Side-chain changes in a nanobody against UPF0235 protein KGY41_05715

The target is UPF0235 protein KGY41_05715 from Desulfovermiculus: MYKADQCIQPQSQGCQIRIWVQPGAKKTELAGLYQGCIKVRLKAPPVDNKANRELVAFLAHTLGLKPRHIRLTSGQNSRKKIFHIQMDAQPDVSSLRRALCP

The starting nanobody, numbered sequentially along its chain: QVQLQESGGGLVQAGGSLRLSCAASERLSNSYSVGWFRQAPGREREFLAQITWRLGIKYYAESVKDRTTISRDNAKNTVYLEMNNLNADDTGIYFCAAIKSGIGFKPSEFDYWGQGTQVTVSS

A model of the two together, with the target as the first chain:
Amino acid sequence: MYKADQCIQPQSQGCQIRIWVQPGAKKTELAGLYQGCIKVRLKAPPVDNKANRELVAFLAHTLGLKPRHIRLTSGQNSRKKIFHIQMDAQPDVSSLRRALCP
Amino acid sequence: QVQLQESGGGLVQAGGSLRLSCAASERLSNSYSVGWFRQAPGREREFLAQITWRLGIKYYAESVKDRTTISRDNAKNTVYLEMNNLNADDTGIYFCAAIKSGIGFKPSEFDYWGQGTQVTVSS
Repeated sequence: MYKADQCIQPQSQGCQIRIWVQPGAKKTELAGLYQGCIKVRLKAPPVDNKANRELVAFLAHTLGLKPRHIRLTSGQNSRKKIFHIQMDAQPDVSSLRRALCP
Repeated sequence: QVQLQESGGGLVQAGGSLRLSCAASERLSNSYSVGWFRQAPGREREFLAQITWRLGIKYYAESVKDRTTISRDNAKNTVYLEMNNLNADDTGIYFCAAIKSGIGFKPSEFDYWGQGTQVTVSS
């Protein structure tokens, strides 16, 4: 039994989000859950910097944020990535989980 | 072009609750976010809550998150704000506001504003 709430952790002024990346896809999209992470199929090739930038842009668009509010904190060279989302308000974790883990 | 109209304001007893509505004049595209601000006399407009139209992601000001709920009804093109356990400091004009794309937290970031609805909390 897998729990979606393990992939999103509230923090002071934002949250932490765990992502599993499947690179080389035809389009970038949310793809459910995988091993405690939000799975994202990523269009960008598996080049470290490009894939990370595309993922940040995708998350920013999905959350309604600007890319500068999204910081990769772990997994620069890994499919499992951890992001910190910095913002001046508290995201509602339940609504965020529902949006990111349809 | 988008017009926002608040309703549900008025006199409320301390300890009570308010429920405000914000009706948009037309269906909002998926890029929109809608939020609520309030302005107490002599104070600047204060962000309260915001909901994104496409995914329904909710954001709250820390000061009110434990007693405030924002929601939307897509069929009615309407956003709601509910706040419980009111006190005198909650008195003010409550504004609905919208951003055409993305989210924001400062009044200057919002593109459309309603006229505001007065909420007065009495003892």

All structures and outcomes here come from computed predictions of the interface, and none from measurement.

Trial 1. R54K, in the binder's CDR2 loop, ranks about level with the starting design. Arginine only grazes target H61 and T62, and lysine makes no lasting contact. With so little interaction at stake, one long, positive side chain appears to stand in for the other. The starting sequence remains the working design.

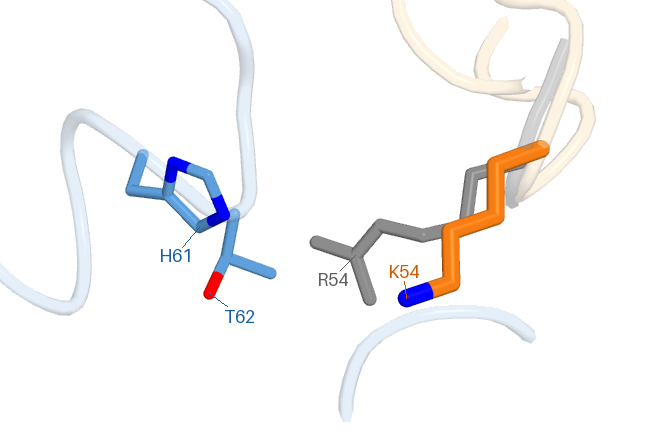
R54K near target H61 and T62, with the old side chain in gray, the new one in orange and target residues in blue. Each close-up shows one of several predicted models, with close polar atoms joined by dashes; the text goes by what most predictions agree on, which may be fewer bonds.

Trial 2. Y59D, also in CDR2, is computed to be strongly unfavorable. Tyrosine hydrogen-bonds to the backbone of target L63 and rests against M87 and P91, whereas the aspartate variant cannot be placed on the target with confidence. A short, charged side chain probably neither reaches that backbone nor suits those nonpolar neighbors.

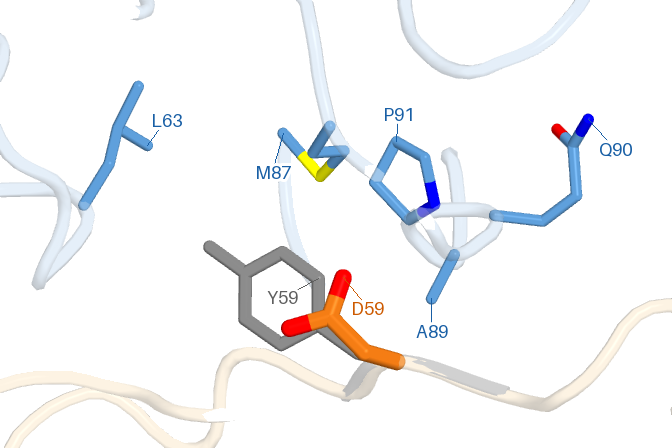
Y59D, overlaid on the working design's pose, with target L63, M87, A89, Q90 and P91.

Trial 3. S101K, in the binder's CDR3 loop, leaves the ranking essentially unchanged and is not kept. Neither residue has a steady partner on the target, which may be why the added length and charge matter little.

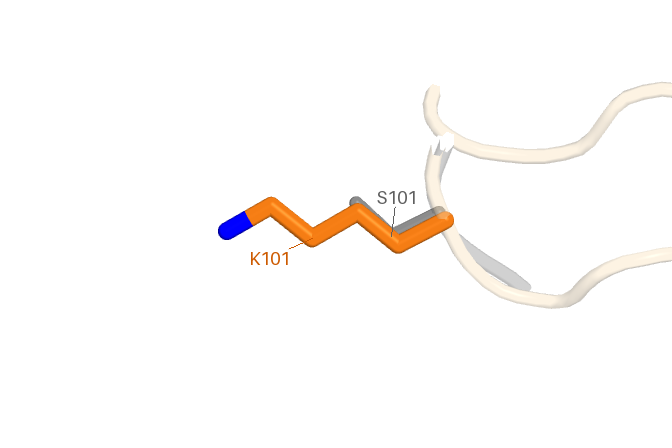
S101K, with no target residue near enough to draw.

Trial 4. I103N, in CDR3, is computed to be roughly neutral and is not adopted. Both residues lie against target G64 and L65 and hydrogen-bond to the G64 backbone. Elsewhere, binder Y59 gains contact with target L65, binder E62 meets target Q90, and binder E109 forms a salt bridge with target K66. Additional contacts evidently need not raise a design's rank.

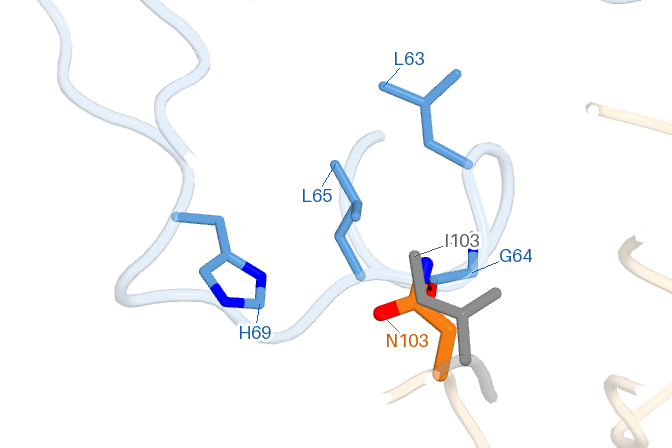
I103N beside target L63, G64, L65 and H69.

Trial 5. L55S, in CDR2, is disfavored by the calculation. Leucine touches two helical residues of the target, T62 and A99. Serine gives up that packing for a hydrogen bond to the T62 backbone, which alone seems too little compensation.

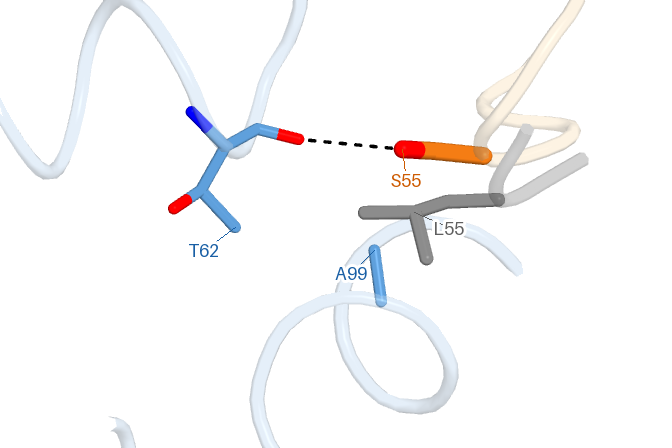
L55S with target T62 and A99.

Trial 6. L55I ranks lower than the working design. Isoleucine still meets target A99 but loses T62, and binder K58 stops packing against target S95. Isoleucine is the same size as leucine but branches closer to the backbone, so the cost probably comes from shape.

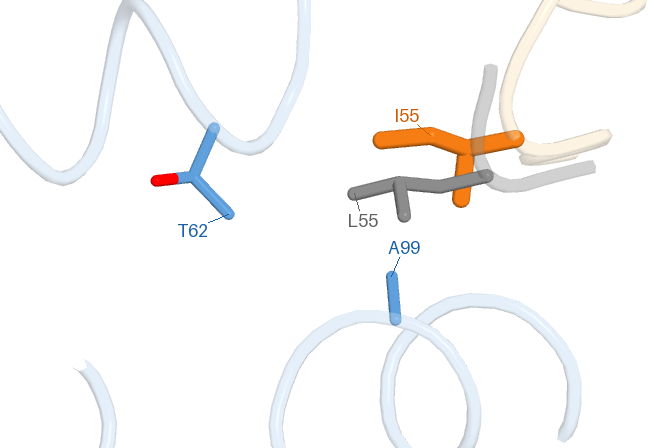
L55I with target T62 and A99.

Trial 7. F105H, in CDR3, is computed to be unfavorable. Phenylalanine spreads across target loop residues M87, D88 and A89, while histidine touches only D88 and hydrogen-bonds to it. The new polar interaction is apparently worth less than covering the nonpolar methionine and alanine.

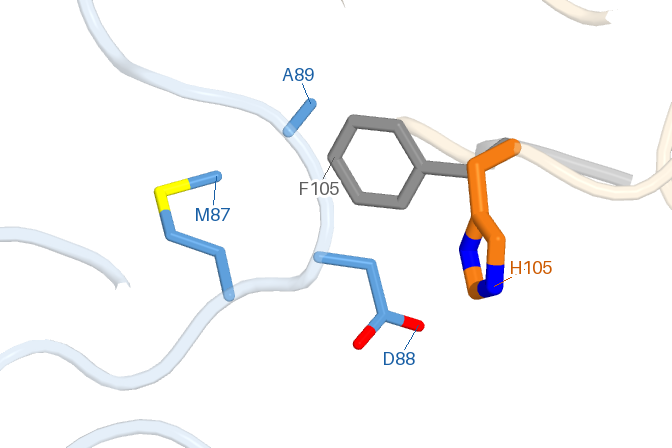
F105H beside target M87, D88 and A89.

Trial 8. I57V, in CDR2, ranks higher and enters the working design. Valine, one carbon smaller, keeps the hydrophobic contacts with target L63 and L96 but no longer reaches A99. Meanwhile, binder Y59 gains contact with target L65. Trimming this side chain may let the neighboring part of CDR2 settle more comfortably against the target.

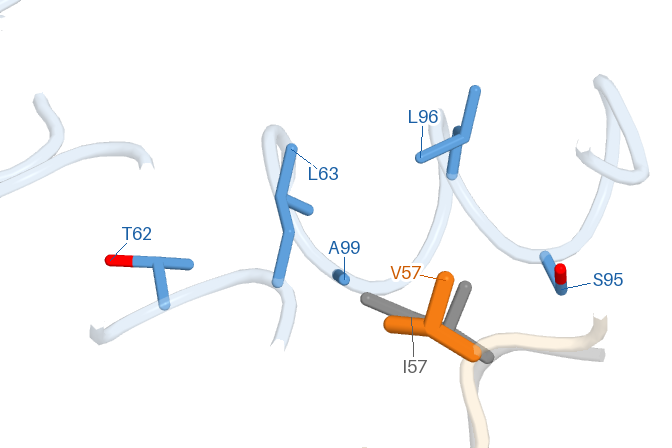
I57V among target T62, L63, S95, L96 and A99.

Trial 9. F105P is disfavored by the calculation. In the working design, phenylalanine covers target M87 and A89, but proline meets only D88. Binder F47 picks up target A89 without making good the loss. As with histidine, withdrawal from the nonpolar patch is a likely cause, and proline may also constrain CDR3.

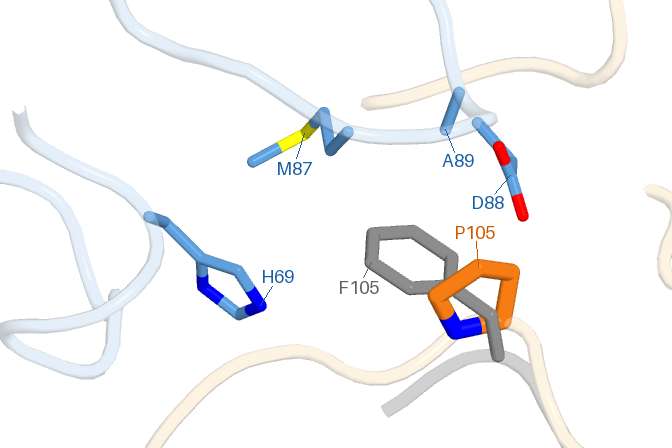
F105P with target H69, M87, D88 and A89.

Trial 10. Y59R ranks far lower. Arginine hydrogen-bonds to the target backbone at M87 instead of L63, and lies against M87 and A89, leaving L65 and P91. In CDR3, binder I103 loses both its backbone hydrogen bond and its packing with target G64, and binder F105 loses target M87. This suggests that the tyrosine helps seat both loops.

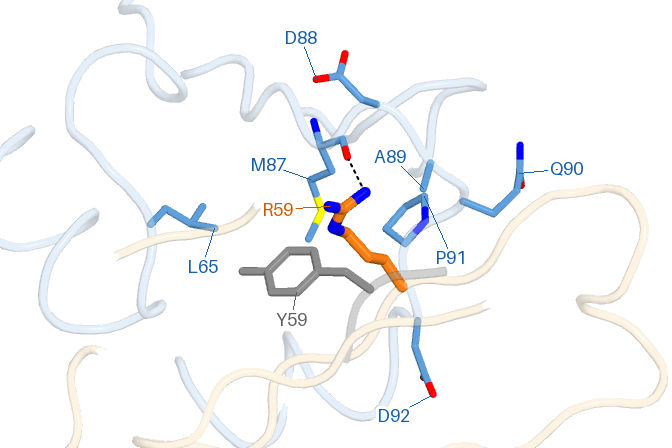
Y59R among target L65, M87, D88, A89, Q90, P91 and D92.

Trial 11. R54L is strongly disfavored by the calculation. Arginine's glancing contact with target H61 and T62 gives way to no persistent contact, and binder V57 separates from target L63. Lysine is tolerated here without a steady partner, so direct contacts do not explain so large a drop. The position may need a long, charged side chain.

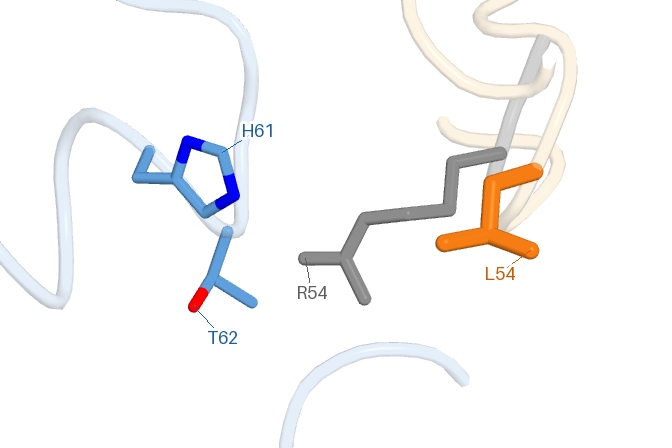
R54L near target H61 and T62.

Trial 12. L55N is computed to be favorable and joins I57V in the working design. Asparagine trades leucine's packing against target T62 for a hydrogen bond to its backbone, while staying against target A99. Next door, binder R54 now rests on target H61 and hydrogen-bonds to it. Serine offers only the T62 bond and isoleucine only the A99 contact, so asparagine's advantage plausibly lies in providing both.

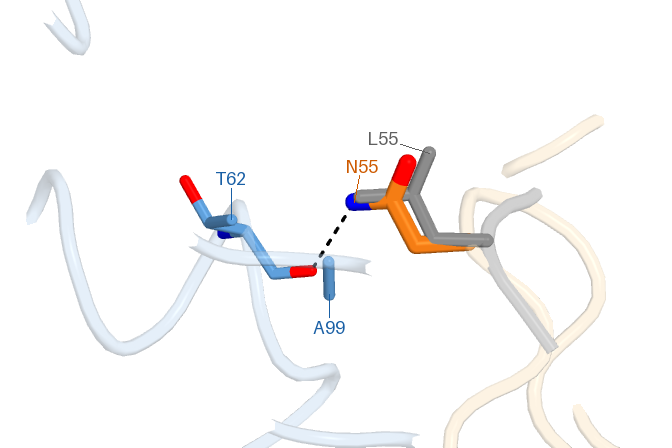
L55N with target T62 and A99.

Trial 13. K58N, in CDR2, ranks far below the working design. The backbone hydrogen bonds to target D92 and S95 survive, as does the packing against S95, and asparagine adds packing against D92. These contacts do not account for the result. Losing a positive charge near the target's acidic D92 is one possible cause, although no salt bridge is modelled there.

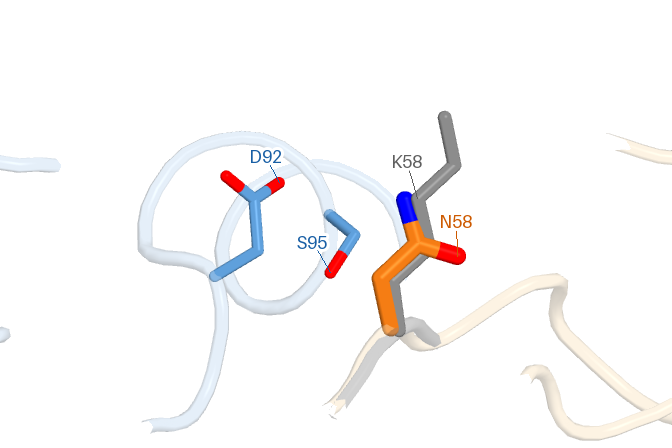
K58N beside target D92 and S95.

Trial 14. I103V makes little difference to the ranking, and isoleucine stays. Valine keeps the main-chain hydrogen bond with target G64 and the packing against G64 and L65. It lacks the contacts with target H69 and M87 and the bond to K66 that isoleucine has in the working design. Taken with I103N, this suggests that the hold on target G64 and L65 matters more than the exact side chain.

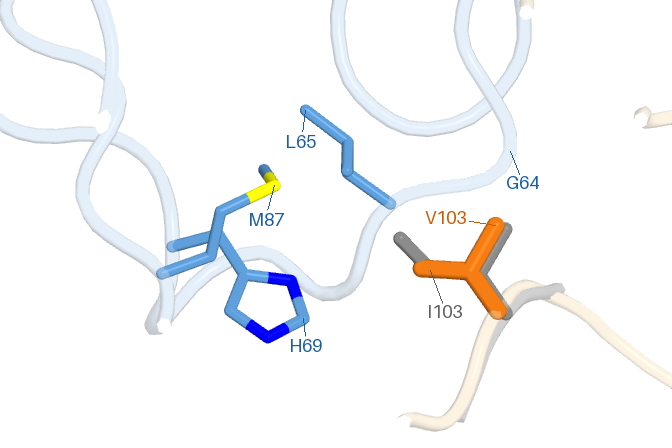
I103V with target G64, L65, H69 and M87.

Trial 15. Y59W is computed to be unfavorable. The larger ring touches target I85, M87, A89, Q90 and P91, but gives up L65 and the hydrogen bond to L63. Binder I103 also loses its bond with target G64 and its contact with H69. New interactions of binder R54 with target H61 and T62, and of binder E62 with target Q90, do not compensate. Extra aromatic surface seems a poor substitute for tyrosine's well-placed hydroxyl.

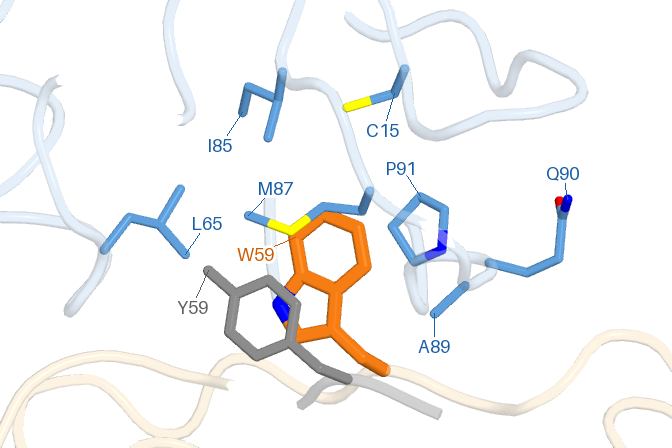
Y59W among target C15, L65, I85, M87, A89, Q90 and P91.

Trial 16. F105P, now in a working design that carries L55N, ranks much lower. Proline abandons target M87 and A89 and only brushes D88, and binder I103 loses target H69. Binder F47 and E62 gain contact with target A89 and Q90, respectively. The penalty is larger than in trial 9, suggesting that a mutation's cost depends on the rest of the design.

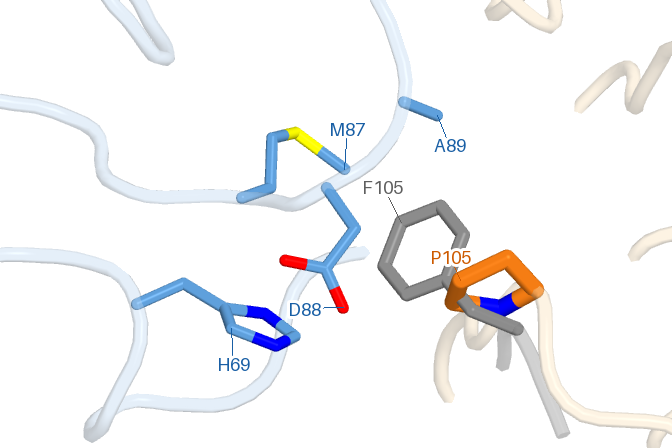
F105P beside target H69, M87, D88 and A89.

Trial 17. E109D, in CDR3, is disfavored by the calculation. Glutamate forms a salt bridge with target R68, whereas aspartate finds no steady partner. The charge is the same, so the likely problem is reach, since aspartate is shorter by one methylene group.

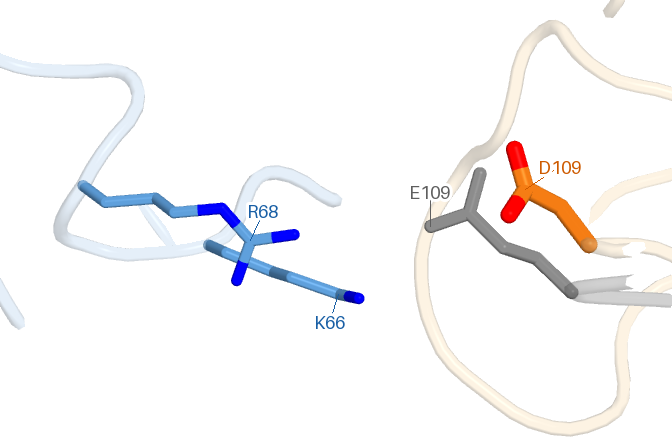
E109D near target K66 and R68.

Trial 18. V57I, which restores the starting residue, ranks lower. Isoleucine keeps target L63 and L96 and regains A99. However, binder R54 loses its hydrogen bond to target H61, binder Y59 loses target L65, and binder I103 loses target H69. In agreement with trial 8, the extra bulk appears to buy a local contact at the expense of the wider fit.

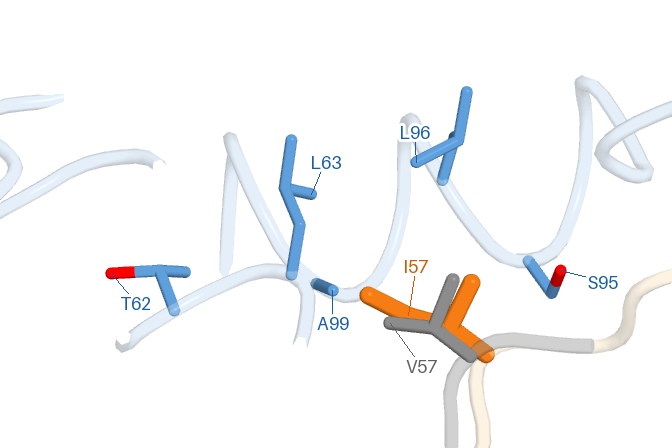
V57I among target T62, L63, S95, L96 and A99.

Trial 19. V57G is computed to be highly unfavorable. Glycine has no side chain to replace valine's against target L63 and L96, and the prediction finds no reliable arrangement of the complex. An unfilled hydrophobic site and a more flexible backbone could both contribute.

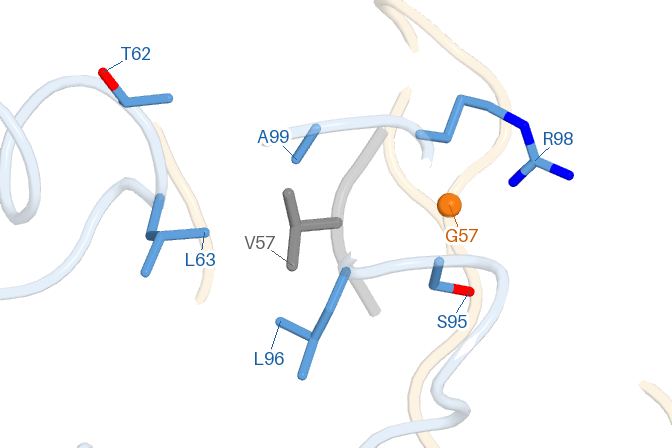
V57G with target T62, L63, S95, L96, R98 and A99.

The best design overall comes from trial 12 and carries I57V and L55N. It ranks far higher than the start, and its interface is predicted with confidence. Its sequence is: QVQLQESGGGLVQAGGSLRLSCAASERLSNSYSVGWFRQAPGREREFLAQITWRNGVKYYAESVKDRTTISRDNAKNTVYLEMNNLNADDTGIYFCAAIKSGIGFKPSEFDYWGQGTQVTVSS

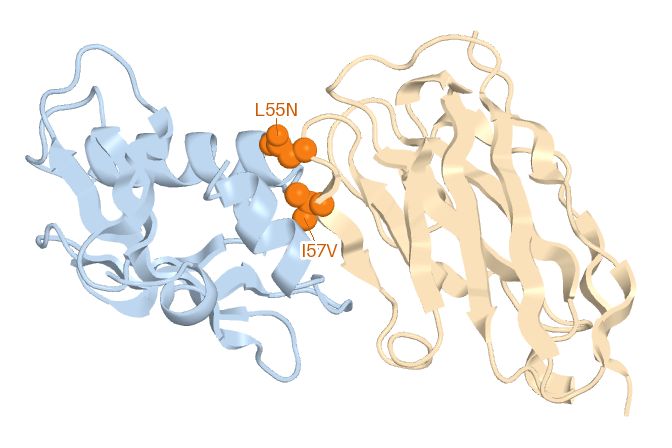
The whole final complex, with the target in pale blue, the binder in pale orange and the side chains from L55N and I57V as orange spheres.

Against this target, the predictions favor an interface centered on a closely fitted CDR2. Binder position 57 does best with a compact hydrophobic valine against target L63 and L96. Position 59 calls for tyrosine, which covers target L65, M87 and P91 while bonding to the L63 backbone. At binder position 55, asparagine combines a bond to the target's T62 backbone with contact at A99. Long, positive side chains are preferred at binder positions 54 and 58, for less certain reasons. The backbones of binder K58 and framework Y60 pair with those of target D92 and Q90.

In CDR3, the predictions favor phenylalanine at 105, over target M87 and A89, and glutamate at 109, long enough to reach target R68. Binder position 103 is more forgiving, with isoleucine, valine and asparagine all holding target G64 and L65, and binder position 101 accepts serine or lysine.

The binder changes predicted to be most costly are a charged residue at 59, glycine at 57, leucine at 54, asparagine at 58 and proline at 105. The calculation also argues against extra bulk at 57 or 59, serine or isoleucine at 55, histidine at 105 and a shorter acid at 109.